# Minibinder variants against a transcriptional regulator

Target, a transcriptional regulator (possibly one domain of it): MHLDGYQYEVVEEFREGFNQETLEERYSDVLQKYDYIFGDWGYGQLRLRGFYEDKNPKATFDTKIGTIHDYILEFCNFGCAYFLIKKLGKIQVQPTPPVEVEEPPVEQNEESETK

Starting binder: MTVQDFIEILKKYKKLKDMEAAIKEVEEMAKQNVIDQGLSSENELREAREHLEVMKSLIRKFFSGELSLEESRKALRETYRKAHEEFVKDFRNQ

Here is the predicted structure of the unmutated complex.
């Protein structure tokens, strides 16, 4: 599946917790840096959290993917639906950057002075 | 209800010396969790009831001194872990 210019794979899902539309609504580009995105429904709304591969130099004690099940046991409601997605790589076909549009001055009655 | 929530309830009501209030608060949070997660199937509701009874048993053991706070945390985490593993097995076998 695609998100924010990258391809992701759903690698774990509990109680059908994965929903593409809601993920897109809740997603923020601050999550792009992570190797994984975890989402849970413990409080009736989708909550997102990023994790790194254990060996990633950016990982700290509480962001290593190897700790995710400890996170779930301690901080998620018993039995809540959730998903885990893994970033695979950039989509090879990126949208073309918008063509720069030169805006005419809307304040047309203002004279500019040369020099 | 999270394991962290349960431990905070134990701390609160041990300080207040009121086990029955701890049990009542856990019962109310268990009801709210059923609502929040939209649980409705017979299996889901039975699982929620069984989990609640485990929590009430742990509260009694904690207040009696049979379990320390940390032993209570570990027991609840193990209960949660086992329930999750059983659910995953059922899903794979469908």
């Amino acid at each position: 599946m695609h998100l924010d210019g990258y391809q992701y794979e759903v690698v774990e899902e509990f109680r059908e917790g994965f929903n593409q539309e809601t993920l897109e609504e809740r997603y923020s580009d601050v999550l792009q840096k992570y190797d994984y995105i975890f989402g849970d429904w413990g409080y009736g709304q989708l909550r997102l959290r990023g994790f790194y591969e254990d060996k990633n130099p950016k990982a700290t004690f509480d962001t290593k993917i190897g700790t995710i099940h400890d996170y779930i046991l301690e901080f998620c409601n018993f039995g809540c639906a959730y998903f885990l997605i893994k970033k695979l790589g950039k989509i090879q076909v990126q949208p073309t950057p918008p063509v720069e549009v030169e805006e005419p001055p809307v304040e047309q009655n203002e004279e500019s002075e040369t020099k | 209800m999270t394991v962290q929530d349960f431990i905070e309830i134990l701390k609160k009501y041990k300080k207040l010396k009121d086990m029955e209030a701890a049990i009542k608060e856990v019962e109310e949070m268990a009801k709210q969790n059923v609502i929040d997660q939209g649980l409705s199937s017979e299996n889901e509701l039975r699982e929620a009831r069984e989990h609640l009874e485990v929590m009430k048993s742990l509260i009694r053991k904690f207040f009696s001194g049979e379990l320390s706070l940390e032993e209570s945390r570990k027991a609840l985490r193990e209960t949660y872990r086992k329930a999750h593993e059983e659910f995953v097995k059922d899903f794979r076998n469908q």

All structures and binding changes here come from a model's prediction of each variant's interface, not from measurement.

## 1. Gln37 to Phe, Glu47 to Gln, His84 to Asp, Phe87 to Tyr

Together, these four binder swaps are predicted to impair binding. In the starting template, Gln37 hydrogen-bonds to the target's backbone at Phe78 and Cys80, Glu47 forms a salt bridge with target Arg15, and His84 and Phe87 rest against target Tyr82 and Phe14, respectively. The model cannot place the variant reliably, so the loss cannot be traced to one swap.

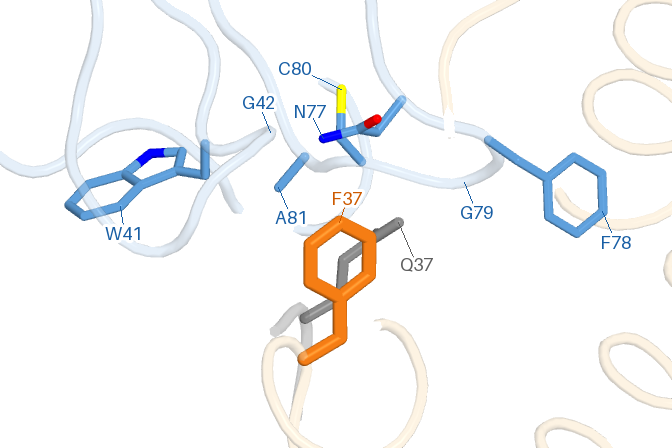
Gln37 to Phe near target Phe78 and Cys80, with the old side chain gray, the new one orange and target residues blue. Only one of the repeated predictions is pictured each time, with dashes for its possible hydrogen bonds; the discussion ignores those that don't recur across predictions.

## 2. Thr2 to Ser

Swapping Thr2 to Ser gives a large predicted gain, and the variant becomes the template. This loop residue still touches target Phe75 and Cys76, while its packing against target Asn77 gives way to a backbone hydrogen bond. Binder Asp5 also gains a hydrogen bond to target Tyr43. Removing threonine's methyl group may let the loop settle more favorably.

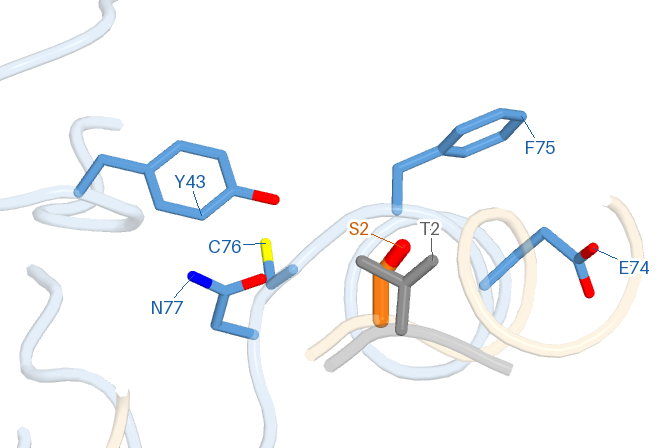
Thr2 to Ser, with target Tyr43, Phe75, Cys76 and Asn77.

## 3. Gln37 to Tyr

Predicted binding is weaker with Gln37 to Tyr, in helix 2. The ring lies against target Gly42, Asn77 and Cys80, and the tyrosine hydrogen-bonds to that asparagine, but glutamine's bonds to the target backbone are gone. A flexible amide, able both to donate and to accept hydrogen bonds, probably suits this spot better.

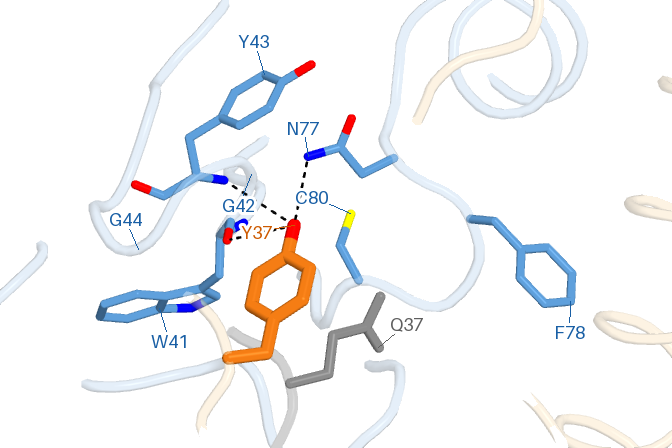
Gln37 to Tyr, with target Gly42, Asn77, Phe78 and Cys80.

## 4. His84 to Val

His84 to Val, in helix 4, is predicted to improve binding and is carried forward. Histidine sits against target Phe14 and Tyr82, whereas valine only grazes the latter. The benefit may arise elsewhere: binder Gln37 and Gly38 gain backbone hydrogen bonds to target Arg15, and binder Leu39 meets target Phe78.

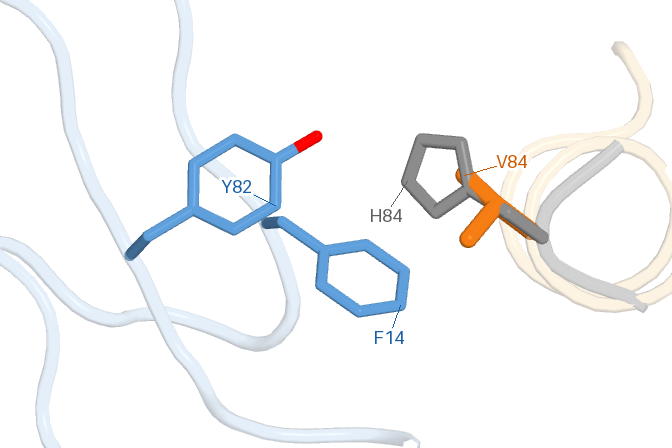
His84 to Val, with target Phe14 and Tyr82.

## 5. Val3 to Ile

A large predicted loss follows from Val3 to Ile, in helix 1. Valine touches target Glu74, and their backbones share a hydrogen bond. Isoleucine reaches target Leu73 as well but loses that bond, and binder Tyr80 lets go of target Asn77. The extra carbon may push the backbones apart.

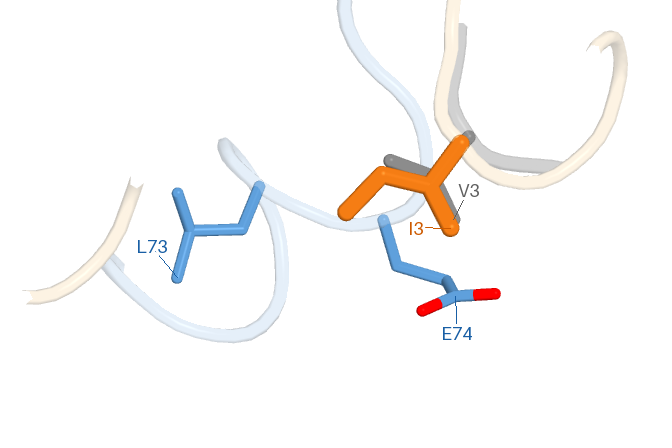
Val3 to Ile, with target Leu73 and Glu74.

## 6. Gln4 to Met, Gly38 to Gln, Leu39 to Gly, Arg81 to Tyr

With these four swaps, the variant is less likely to bind, by the model. Binder Met4 keeps glutamine's contacts, and Tyr81 touches target His69 in addition to Leu73. Binder loop positions 38 and 39, however, lose their hold on target Arg15 and Phe78, and the binder shifts. The loop is a plausible cause, though no swap is isolated.

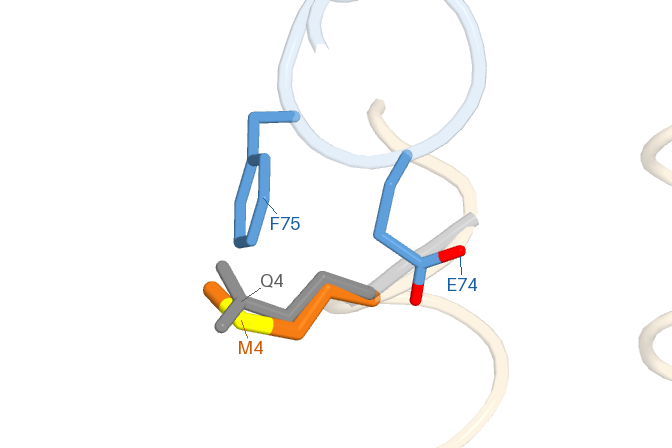
Gln4 to Met, with target Glu74 and Phe75.

## 7. Phe91 to Tyr

Predicted binding is stronger with Phe91 to Tyr, which joins the template. Phenylalanine at this helix 4 position has no consistent partner. Tyrosine hydrogen-bonds to target Glu12 and nestles among the target's Glu12, Tyr36, Ile65 and Leu84. The binder repositions, its Arg81 forming a salt bridge with target Asp70 and its Val84 meeting target His69. The added hydroxyl may anchor this arrangement.

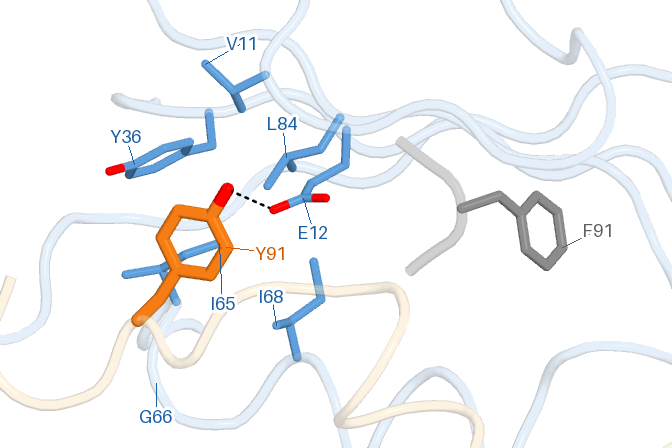
Phe91 to Tyr, with the old binder laid onto the new pose beside target Glu12, Tyr36, Ile65 and Leu84.

## 8. Val84 to His

Returning Val84 to His is predicted to impair binding greatly. Valine now sits against target His69, Ile72 and Leu73, while histidine instead touches target Phe14 and hydrogen-bonds to target Tyr82. Binder Arg77 and Arg81 lose contacts with target Asp70, suggesting that valine better supports this template's placement of helix 4.

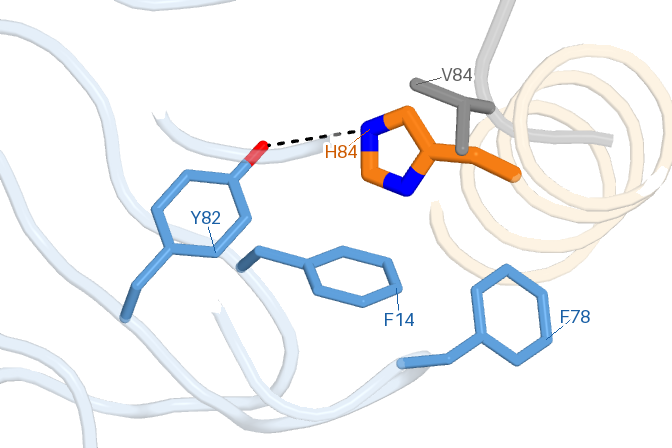
Val84 to His, with the old binder laid onto the new pose beside target Phe14, Phe78 and Tyr82.

## 9. Glu47 to Ala

Glu47 to Ala, in helix 3, brings a predicted loss. Alanine packs against target Phe78, which glutamate only brushes, so the local contact does not explain the result. The cost may lie in helix 4, where Arg81 loses its salt bridge to target Asp70 and Val84 leaves target His69 and Ile72.

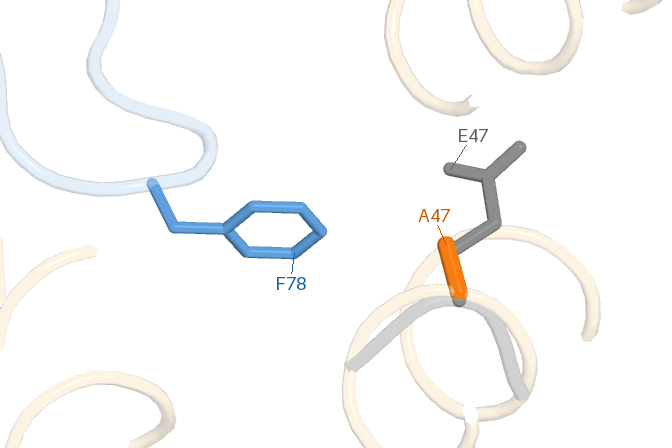
Glu47 to Ala, with target Phe78.

## 10. Tyr80 to Ile

By the model, Tyr80 to Ile makes the design less likely to bind. Isoleucine keeps tyrosine's contact with target Phe78 and adds target Leu73. Its helix 4 neighbors Arg77 and Val84, however, lose packing against the target's Asp70, His69 and Ile72. A shorter, branched side chain may seat the helix less well than the ring.

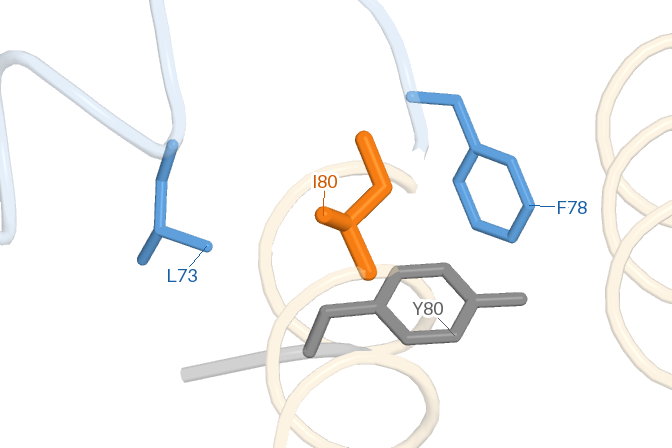
Tyr80 to Ile, with target Leu73 and Phe78.

## 11. Tyr91 to Met

Tyr91 to Met weakens predicted binding. Methionine touches only target Arg15, giving up the hydrogen bond to target Glu12 and the packing around it. Binder Arg81 and Val84 also lose contacts. Since phenylalanine likewise trails tyrosine, this position seems to benefit from a hydroxyl-bearing ring.

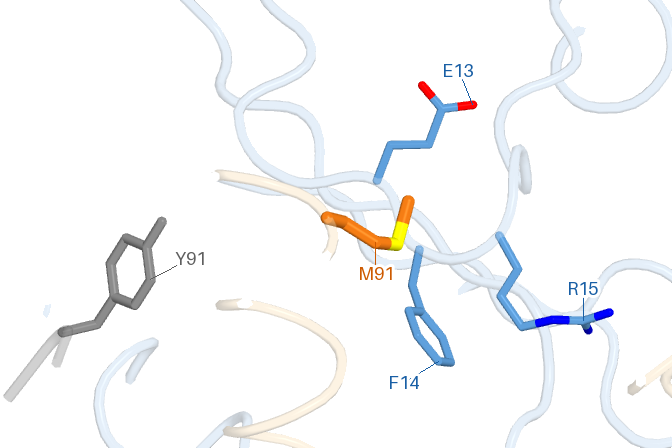
Tyr91 to Met, with the old binder laid onto the new pose beside target Glu13, Phe14 and Arg15.

## 12. Glu47 to Ala, His51 to Tyr, Val84 to His, Phe87 to Met

This combination gives a predicted gain, and all four swaps enter the template. Binder Ala47, Tyr51 and Met87 gather around target Phe78, with Met87 also keeping phenylalanine's contact with target Phe14. His84 trades the target's His69, Ile72 and Leu73 for its Phe14 and Tyr82, hydrogen-bonding to the latter.

Ala47 and His84 each impair predicted binding alone, so their effect appears to depend on Tyr51, Met87 or both. Enclosing the target's hydrophobic Phe78 ring may outweigh the contacts lost at its Asp70, but no single swap can take the credit.

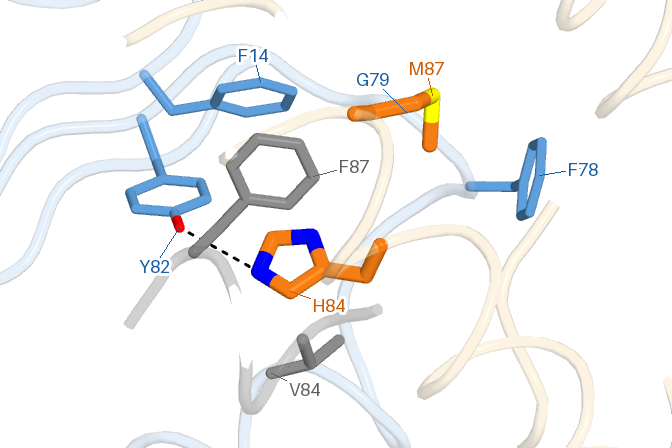
Val84 to His and Phe87 to Met, with the old binder laid onto the new pose beside target Phe14, Phe78 and Tyr82.

## 13. Tyr80 to Leu

Tyr80 to Leu is predicted to impair binding. Leucine preserves the packing against target Leu73 and Phe78 but loses the hydrogen bonds that tyrosine now makes to the target backbone at Cys76 and Asn77. Isoleucine also fell short in a template without those bonds, so the ring's shape probably matters too.

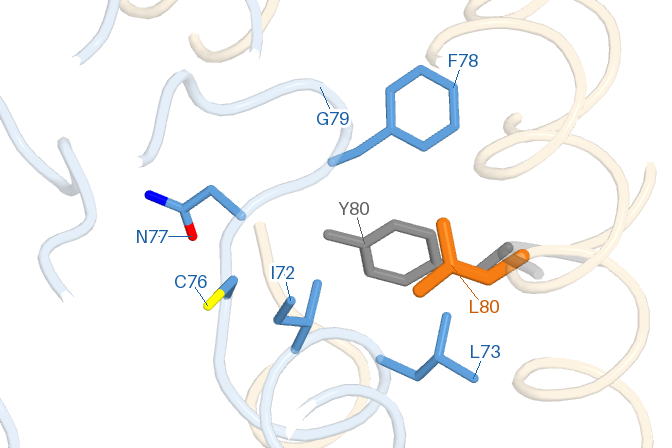
Tyr80 to Leu, with target Leu73, Cys76, Asn77 and Phe78.

## 14. Val3 to Gln

With Val3 to Gln, predicted binding is weaker. Glutamine still touches target Glu74 but loses valine's backbone hydrogen bond to it, along with the contact with target Leu73. As with isoleucine, a larger side chain may disturb the close backbone pairing.

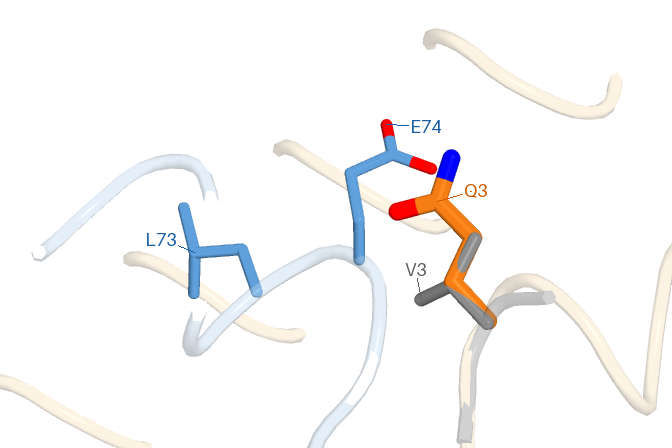
Val3 to Gln, with target Leu73 and Glu74.

## 15. Asp36 to Ile

Asp36 to Ile, in helix 2, leaves predicted binding about the same, and the template keeps aspartate. Both residues lean on target Tyr43, so this contact does not seem to need a charge.

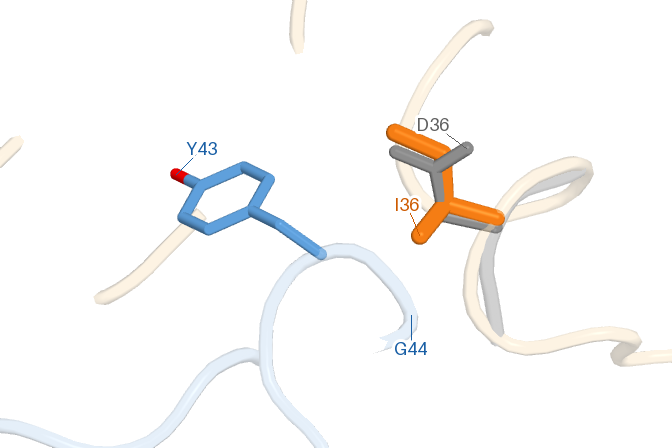
Asp36 to Ile, with target Tyr43 and Gly44.

## 16. Gln4 to Glu

Predicted binding is essentially unchanged by Gln4 to Glu, and glutamine stays. Either helix 1 residue lies against target Phe75 and pairs its backbone with that of target Glu74. Their similar shapes probably preserve both contacts despite the added charge.

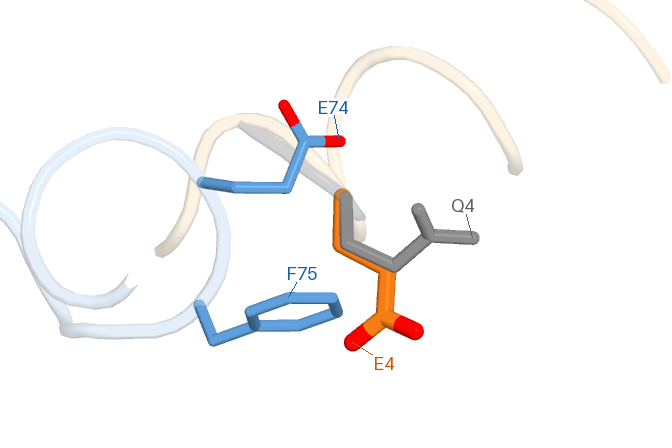
Gln4 to Glu, with target Glu74 and Phe75.

## 17. Arg81 to Val

Arg81 to Val causes a large predicted loss. Both residues touch target Leu73, so that contact does not account for it. Elsewhere, binder Ser2 loses its backbone hydrogen bond to target Asn77, and binder Ala47 leaves target Phe78. Valine's lower helix propensity, or the removal of positive charge near an acidic target helix, may contribute.

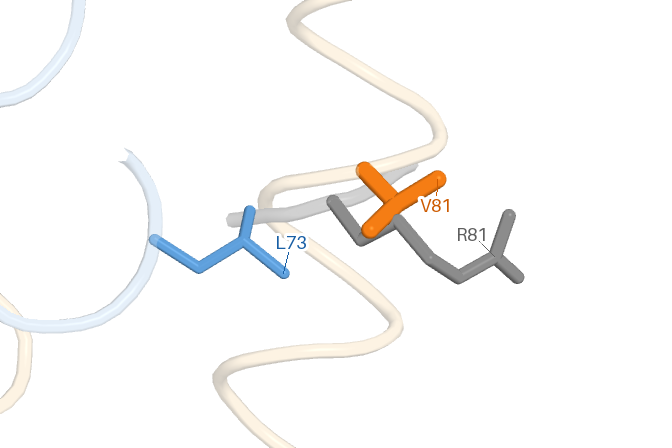
Arg81 to Val, with target Leu73.

## 18. Val3 to Lys

The Val3 to Lys variant is far less likely to bind, by the model. Lysine touches target Glu74 without forming a salt bridge, and both the backbone hydrogen bond and the contact with target Leu73 disappear. Added size again appears to be the problem.

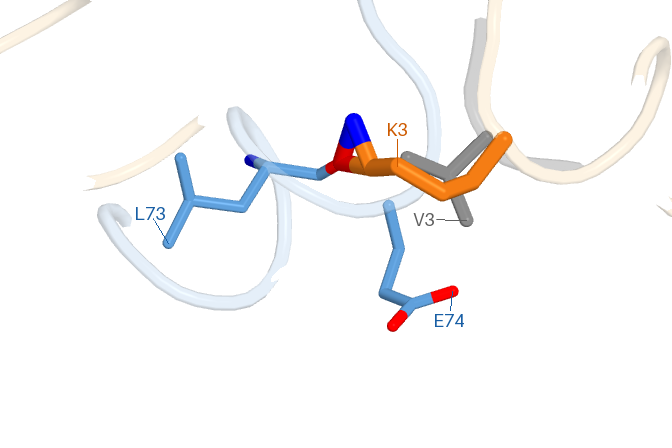
Val3 to Lys, with target Leu73 and Glu74.

## What the predictions favor

Variant 12 is the best overall, with far stronger predicted binding than the start and a confidently modelled interface. It differs from the start by Ser2, Ala47, Tyr51, Met87 and Tyr91.

Final binder: MSVQDFIEILKKYKKLKDMEAAIKEVEEMAKQNVIDQGLSSENELRAAREYLEVMKSLIRKFFSGELSLEESRKALRETYRKAHEEMVKDYRNQ

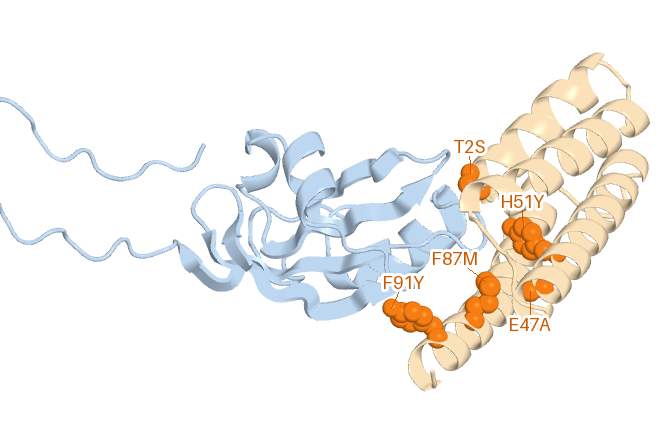
The final complex, with the target pale blue, the binder pale orange and side chains that differ from the start as orange spheres.

The predictions favor a binder whose first four residues hydrogen-bond through their backbone to target Glu74, Asn77 and Phe78. Small side chains suit this segment at Ser2 and Val3, while position 4 accepts glutamine or glutamate.

Around target Phe78, the model prefers the binder's Ala47, Tyr51 and Met87 as a set with His84, which engages target Phe14 and Tyr82. Tyrosines that both pack and hydrogen-bond are favored at binder positions 80 and 91. In the final complex, Tyr91 lies against target Phe14, Arg15 and Glu16 and bonds to the backbone of the last. Binder Gln37 supplies an amide for the target backbone. Binder Arg73 and Arg77 pair with the acidic patch of target Asp70 and Glu74, with Arg81 nearby on target Leu73.

The predictions argue against larger residues at binder position 3, tyrosine at 37, aliphatic replacements at 80 or 91, and valine at 81. Positions 47 and 84 depend on their neighbors and are best judged in combination with them.